# Reviewing antibody mutations against a Lachnospiraceae PqqD family protein

The starting design was an antibody Fv modelled against a PqqD family protein from Lachnospiraceae. All structures and binding effects described here were predicted by computer, not measured experimentally.

Target: MGRKKEKKENYLDYVFMKNPAYAWKEKEDGLVCLIIEWKGFYHWLAQKVFHRPKQSEIAMDALGSFVWKQLDGKRDMHEVAELVKQEFGEKADPVYERLIKFVEIMRDNKFVLLKEERKDA

Starting Fv: VH: QVQLVESGGGVVQPGRSLRLSCAASGFTFRNYKMHWVRQAPGKGLEWVAIIYRDPDQKYYADSVKGRFTISRDNSKNTLHLQMNSLRAEDTAIYYCARHGYSSNPSHLSLFLDVWGQGTTVTVSS VL: QSVLTQPPSVSEAPRQRVTISCSGSSSDFEKLFLNWYQQFPGKAPKLLIYYNNKRPSGVSDRFSGSKSGTSASLAISGLQSEDEAYYYCAAYLILAHSMVFGGGTKLTVL

Co-folded model of the target and the binder:
């Protein structure tokens, strides 16, 4: 039901936030890594028995790292897109398509969440 | 067809309050950030406030923080500015303006694309 | 605090070209996308230029914008008496959630 109205609205009108279930860090080079904790008994066992790390890291490139840092639950995707253009210039083009694709991938993996549905019909 | 019409201006004494309204028509009001911009007699444009689609997300110029409150009623397509503790320097024409966006993804820019005609506020003893 | 600086007035003869400058006081100015607004006396402002140099539909190609380094310009070619107005450069400061306007430039057609 609500997805039909979402499809008709400009995707750039949406506001996304980082999923608090995933920690992240900024490396010294300014690039972002997501930190995926291993959880559950079998992952606990792997840590205790096999001395494996209790977390994995997913690294982002420069564009993804910049976009990730801008997703604050307040800025809409219009504002994020303009910040990307200001930072990277023409290297970001086509900025709209690339941004939406990045955010959709992150949303599908639950790394970002749609903060609030704008559903007034 | 797209239109913004301000109302509620008038002459008031310093320290008093006034509430401005802006009626929007011809577009889906709830989908747009909205601004108030003012212009003192013989002076330039001064940005006053913005409200996002989320009515709780509001920001103000330093000159009006703590005295002015921007708000919106999406069911009535109206923007408001509650002005308290008015001062002589608040004397101005007050415009409401719509926060527009370029449709060209290569030329993304944020701008005020629709303006009302303004309503005049005079604060004098 | 971002400040956009414009000359208070410029003038030029009809059919000539005039430029109106806009300069920023911070290093972030180079990254900003400027707007230009035209305002006739007693009227509301009208968007003239966005993204430094793009014209909205309905704006004459006699108006052009440019931006380089710490400076930007609005140029008006083929100057006409009906171009006599105030002109404002502006930018939306996304990180500050605010709009900033230059002081405005009065254009007089001689």

Heavy- and light-chain positions carry the prefixes H: and L: and are numbered sequentially along each chain. Unprefixed residues belong to the target.

The Fv sat across the target's His78–Glu87 helix and the loop before it. H:Lys33 formed salt bridges with Asp76 and Glu79, while H:Tyr52 and L:Tyr92 hydrogen-bonded to Glu79. CDR-H3 reached over the helix to Val95 and Tyr96, and the light chain covered Glu82, Leu83 and Lys85–Glu87. Each mutant was compared with its parent, the best design up to that point.

## H:Y101Q/H:S106Q

In CDR-H3, H:Tyr101 hydrogen-bonded to Asp76 and lay against His78, while the H:Ser106 backbone bonded to Lys85. The mutant was predicted to bind far more weakly. It could not be placed reliably, so losing the ring beside His78 is only a possible cause.

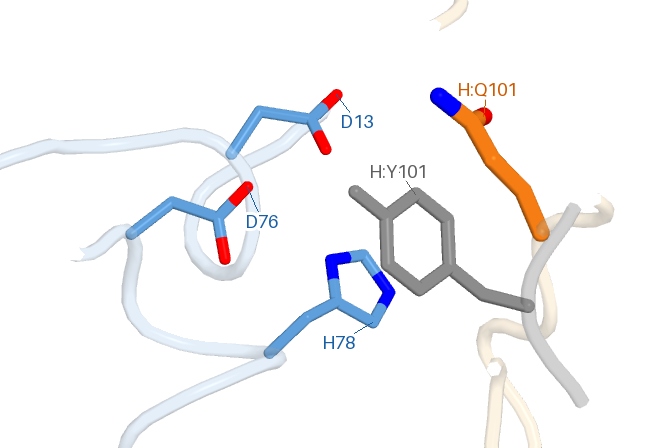
H:Y101Q beside Asp13, Asp76 and His78, with the old side chain gray, the new one orange and target residues blue. Here and below, any dashes link polar atoms that lie close in one sampled model; the text follows the consensus of the predictions, so the two can differ.

## H:Y101N/H:L108W

This pair replaced the same tyrosine along with H:Leu108, which touched Ala81 and Val95. Predicted affinity decreased sharply. The binding geometry was unresolved, but tryptophan may have been too bulky for that patch, or asparagine too small to cover His78.

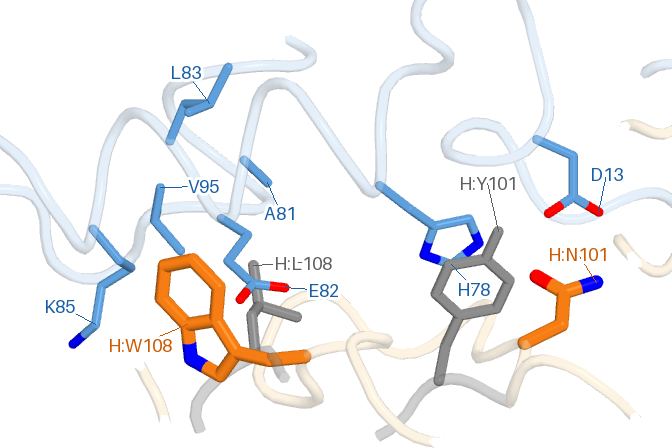
H:Y101N/H:L108W on the parent's pose, near His78, Ala81, Glu82 and Val95.

## H:R30I/H:L108E/L:Y51D

H:Arg30 rested against Asp120 and Ala121, H:Leu108 occupied its nonpolar patch, and L:Tyr51 grazed Lys85. A much weaker binder was expected. No dependable arrangement emerged, though a carboxylate at H:108 would plausibly be costly to bury near Glu82.

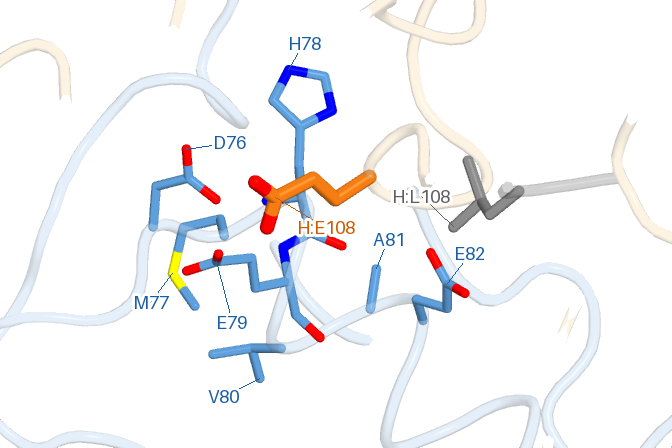
H:L108E on the parent's pose, beside Asp76 through Glu82.

## H:Q57N/L:L95Y

H:Gln57 in CDR-H2 lay against Lys74 and hydrogen-bonded to its backbone, while L:Leu95 in CDR-L3 touched Leu83. Together the mutations were predicted to stabilize the complex, and this mutant became the parent. The shorter asparagine kept the hydrogen bond, and tyrosine kept the Leu83 contact. The ring may cover that hydrophobic surface better, but neither mutation was tested alone.

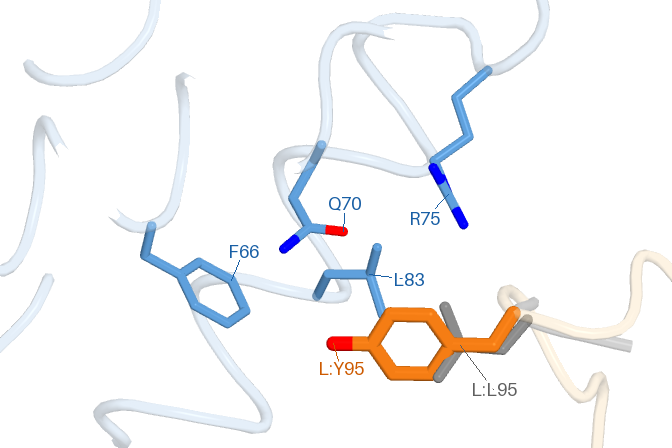
L:L95Y among Phe66, Gln70, Arg75 and Leu83.

## H:Y52N/H:S106A/L:K31S

H:Tyr52 leaned on and hydrogen-bonded to Glu79, H:Ser106 brushed Lys85, and L:Lys31 paired with Glu87. These changes were expected to reduce affinity greatly. Although the model's placement was uncertain, the shorter residues at H:52 and L:31 probably could not reach their acidic partners.

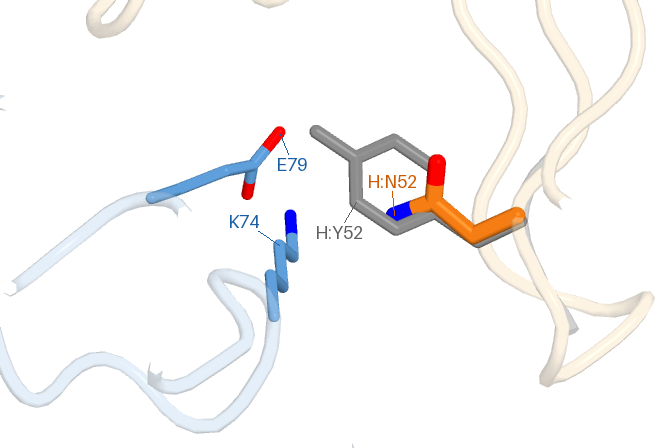
H:Y52N on the parent's pose, with Lys74 and Glu79.

## H:L108I

In the current parent, H:Leu108 nestled among Ala81, Glu82, Val95 and Tyr96. With isoleucine there, predicted affinity increased, and the mutation was carried forward. H:Ile108 kept those neighbours and also touched Lys85. Since the two residues are isomers, the gain likely came from shape, with branching nearer the backbone fitting this surface better.

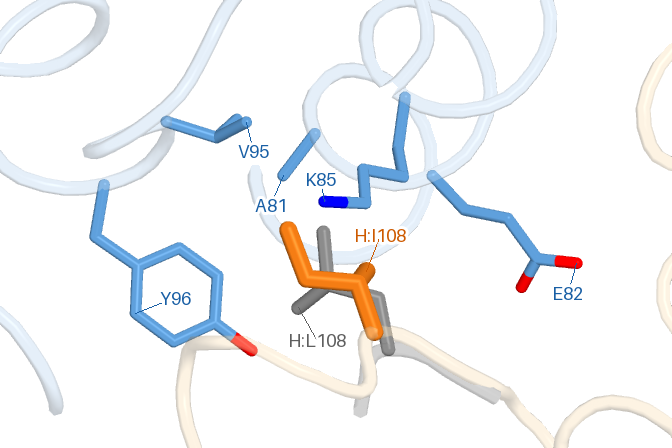
H:L108I with Ala81, Glu82, Lys85, Val95 and Tyr96.

## H:R53N/H:D56P/L:K31Y

H:Arg53 formed a salt bridge with Asp13 but lay near the like-charged Arg118. H:Asp56 had no lasting target contact, and L:Lys31 paired with Glu87. The combination was predicted to destabilize the complex severely. Its geometry was unclear, but neutral replacements cannot form those salt bridges, and proline may have distorted CDR-H2.

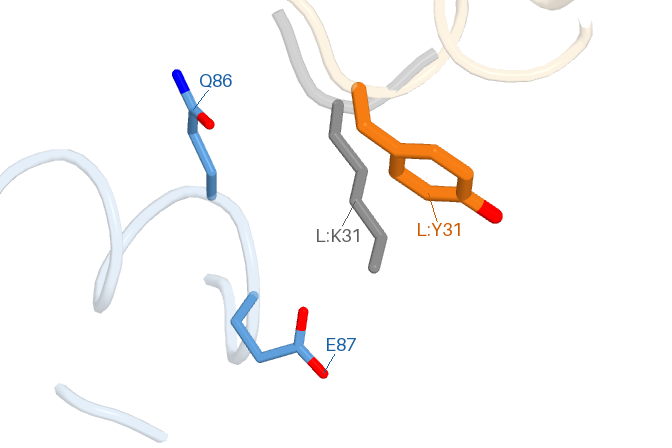
L:K31Y on the parent's pose, near Gln86 and Glu87.

## H:Y101Q/L:F33N/L:Y92F

H:Tyr101 contacted His78, L:Phe33 lay across Glu82, Lys85 and Gln86, and L:Tyr92 hydrogen-bonded to Glu79. This mutant was expected to be a far weaker binder. The model found no convincing fit, perhaps because aromatic cover of the helix and a hydroxyl for Glu79 were removed together.

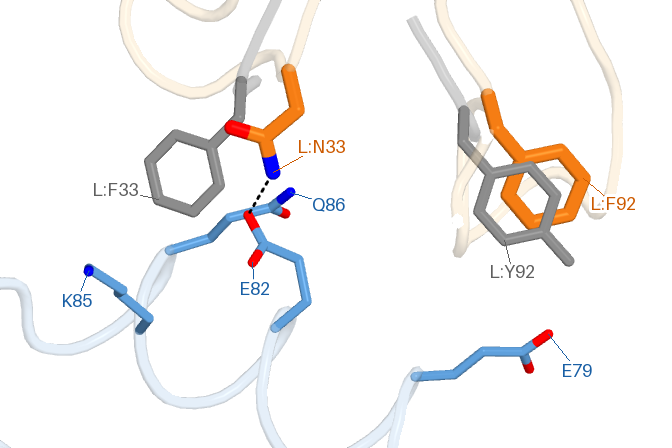
L:F33N/L:Y92F with Glu79, Glu82, Lys85 and Gln86.

## H:K33R/H:I108K/L:Y51E

H:Lys33 bridged Asp76 and Glu79, H:Ile108 filled the patch by Val95, and L:Tyr51 now rested on Lys85. Predicted affinity fell steeply, and no trustworthy complex emerged. Arginine preserved the charge at H:33 but altered its shape, while the other mutations put charges where nonpolar packing was probably needed.

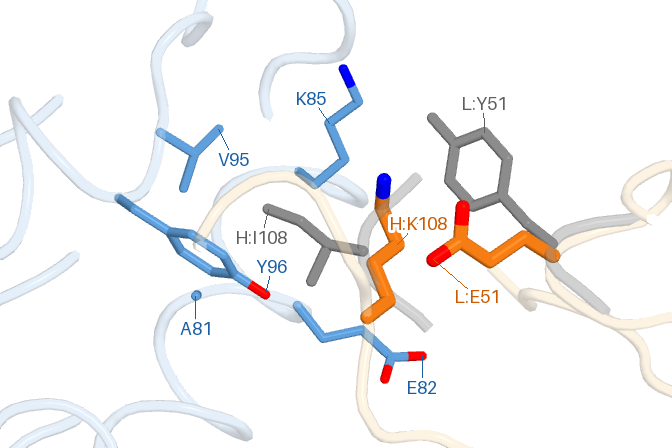
H:I108K/L:Y51E on the parent's pose, around Ala81, Glu82, Lys85, Val95 and Tyr96.

## H:N31S/H:I108V/L:I94K

H:Asn31 only skimmed Asp13, H:Ile108 sat between Ala81 and Val95, and L:Ile94 pressed against Glu79, Glu82 and Leu83. The mutant was predicted to bind much more weakly. Its position remained uncertain. Valine may have underfilled the patch, and L:94 may need a hydrophobic residue despite its acidic neighbours.

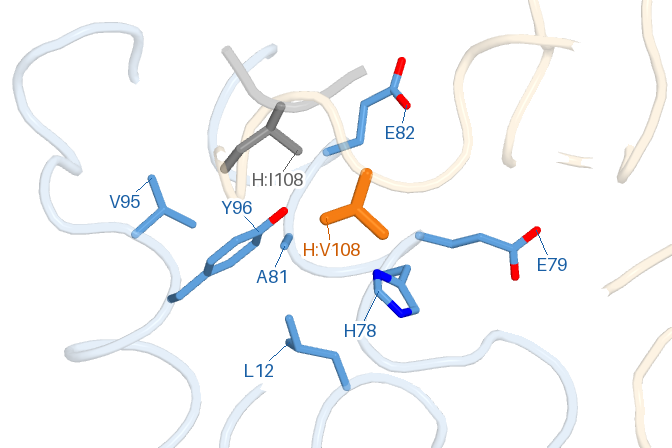
H:I108V on the parent's pose, near Ala81, Glu82, Val95 and Tyr96.

## H:Y52F/H:R53T/H:I108L

Here H:Tyr52, bonded to Glu79, and H:Arg53, paired with Asp13, were replaced, and H:108 reverted to leucine. A large reduction in affinity was expected. The model gave no reliable orientation. Leucine had already ranked below isoleucine, and losing both polar interactions probably compounded that cost.

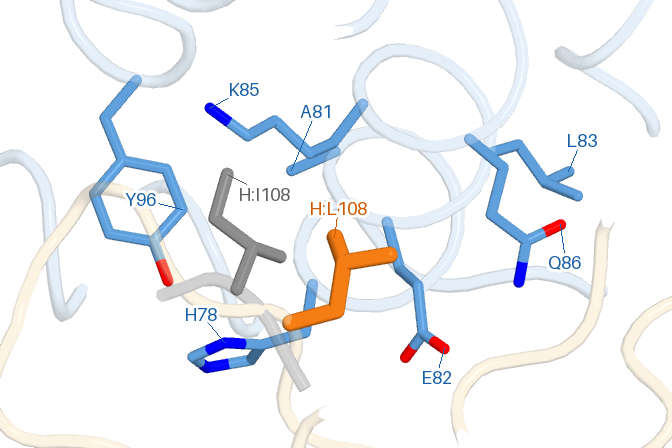
H:I108L on the parent's pose, near Ala81, Glu82, Lys85 and Tyr96.

## L:Y51N

L:Tyr51 in CDR-L2 lay against Lys85. This single mutation was predicted to destabilize the complex greatly. Asparagine made no persistent target contact, suggesting that the ring supplied reach and a broad face for the lysine side chain. The earlier mutants with aspartate or glutamate here fit that reading, although both carried other mutations.

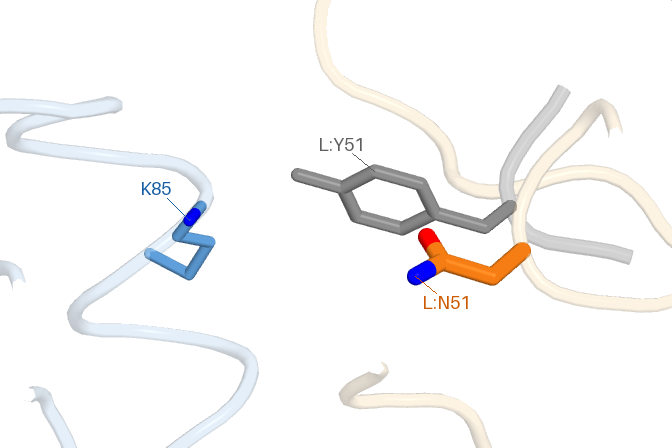
L:Y51N beside Lys85.

## H:N57F/H:Y59F/H:L110F

H:Asn57 hydrogen-bonded to the Lys74 backbone, and H:Tyr59 lightly touched that residue. H:Leu110 sat against Glu79 and Glu82, bonding to the latter through its backbone. Predicted affinity decreased substantially. The arrangement was poorly defined, but phenylalanine cannot replace asparagine's side-chain hydrogen bonding and may have crowded the helix at H:110.

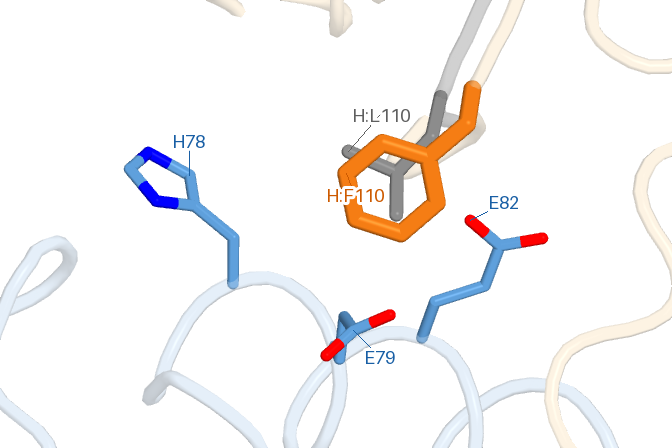
H:L110F with His78, Glu79 and Glu82.

## H:Y52R/H:Y101H/H:N104D

H:Tyr52 hydrogen-bonded to Glu79, H:Tyr101 lay against His78, and H:Asn104 had no consistent target partner. The mutant was predicted to bind more tightly and replaced the parent.

H:Arg52 formed a salt bridge with Glu79, lay along Lys74 and hydrogen-bonded to its backbone. H:His101 kept a ring against His78, while H:Asp104 made no stable contact. Elsewhere, H:Lys33 packed against Glu79, the H:Ser106 backbone regained its bond to Lys85, and L:His97 met Arg75. Arginine's charge and reach offer a plausible explanation, but the three contributions were not separated.

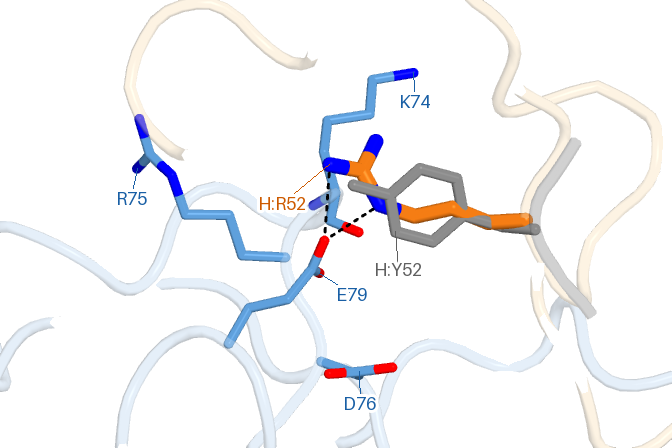
H:Y52R with Lys74, Arg75, Asp76 and Glu79.

## The resulting design

The best design carried H:Y52R/H:Q57N/H:Y101H/H:N104D/H:L108I/L:L95Y. It was predicted to bind far more tightly than the starting Fv, with a confidently modelled interface.

Final Fv: VH: QVQLVESGGGVVQPGRSLRLSCAASGFTFRNYKMHWVRQAPGKGLEWVAIIRRDPDNKYYADSVKGRFTISRDNSKNTLHLQMNSLRAEDTAIYYCARHGHSSDPSHISLFLDVWGQGTTVTVSS VL: QSVLTQPPSVSEAPRQRVTISCSGSSSDFEKLFLNWYQQFPGKAPKLLIYYNNKRPSGVSDRFSGSKSGTSASLAISGLQSEDEAYYYCAAYLIYAHSMVFGGGTKLTVL

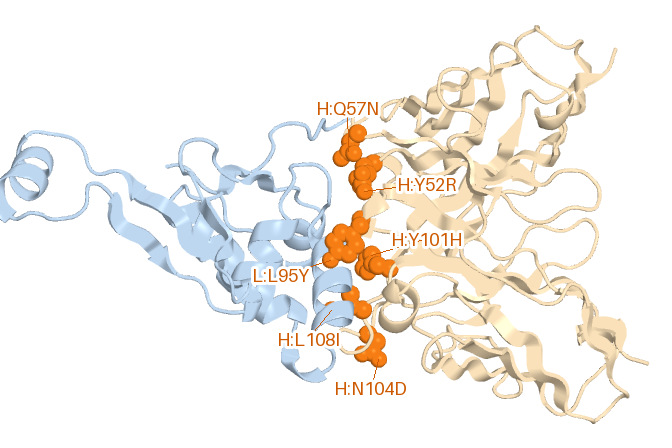
The final complex, with the target pale blue, the Fv pale orange and side chains differing from the start as orange spheres.

## What the predictions favor

The predictions favored positive or hydrogen-bonding partners for the target's acids: H:Lys33 for Asp76, H:Arg52 and L:Tyr92 for Glu79, H:Arg53 for Asp13 and L:Lys31 for Glu87. An amide at H:57 suited the Lys74 backbone.

Along the helix they favored closely fitted packing, with isoleucine at H:108 and L:94, leucine at H:110, and rings at H:101, L:33, L:51 and L:95. Only H:Ile108 and L:Tyr51 were supported by single mutations; the other preferences rest on modelled contacts and combined changes.

The patterns to avoid were short polar residues in place of those rings, neutral replacements for the salt-bridging residues, and charge or a change of size at H:108 beside Ala81 and Val95.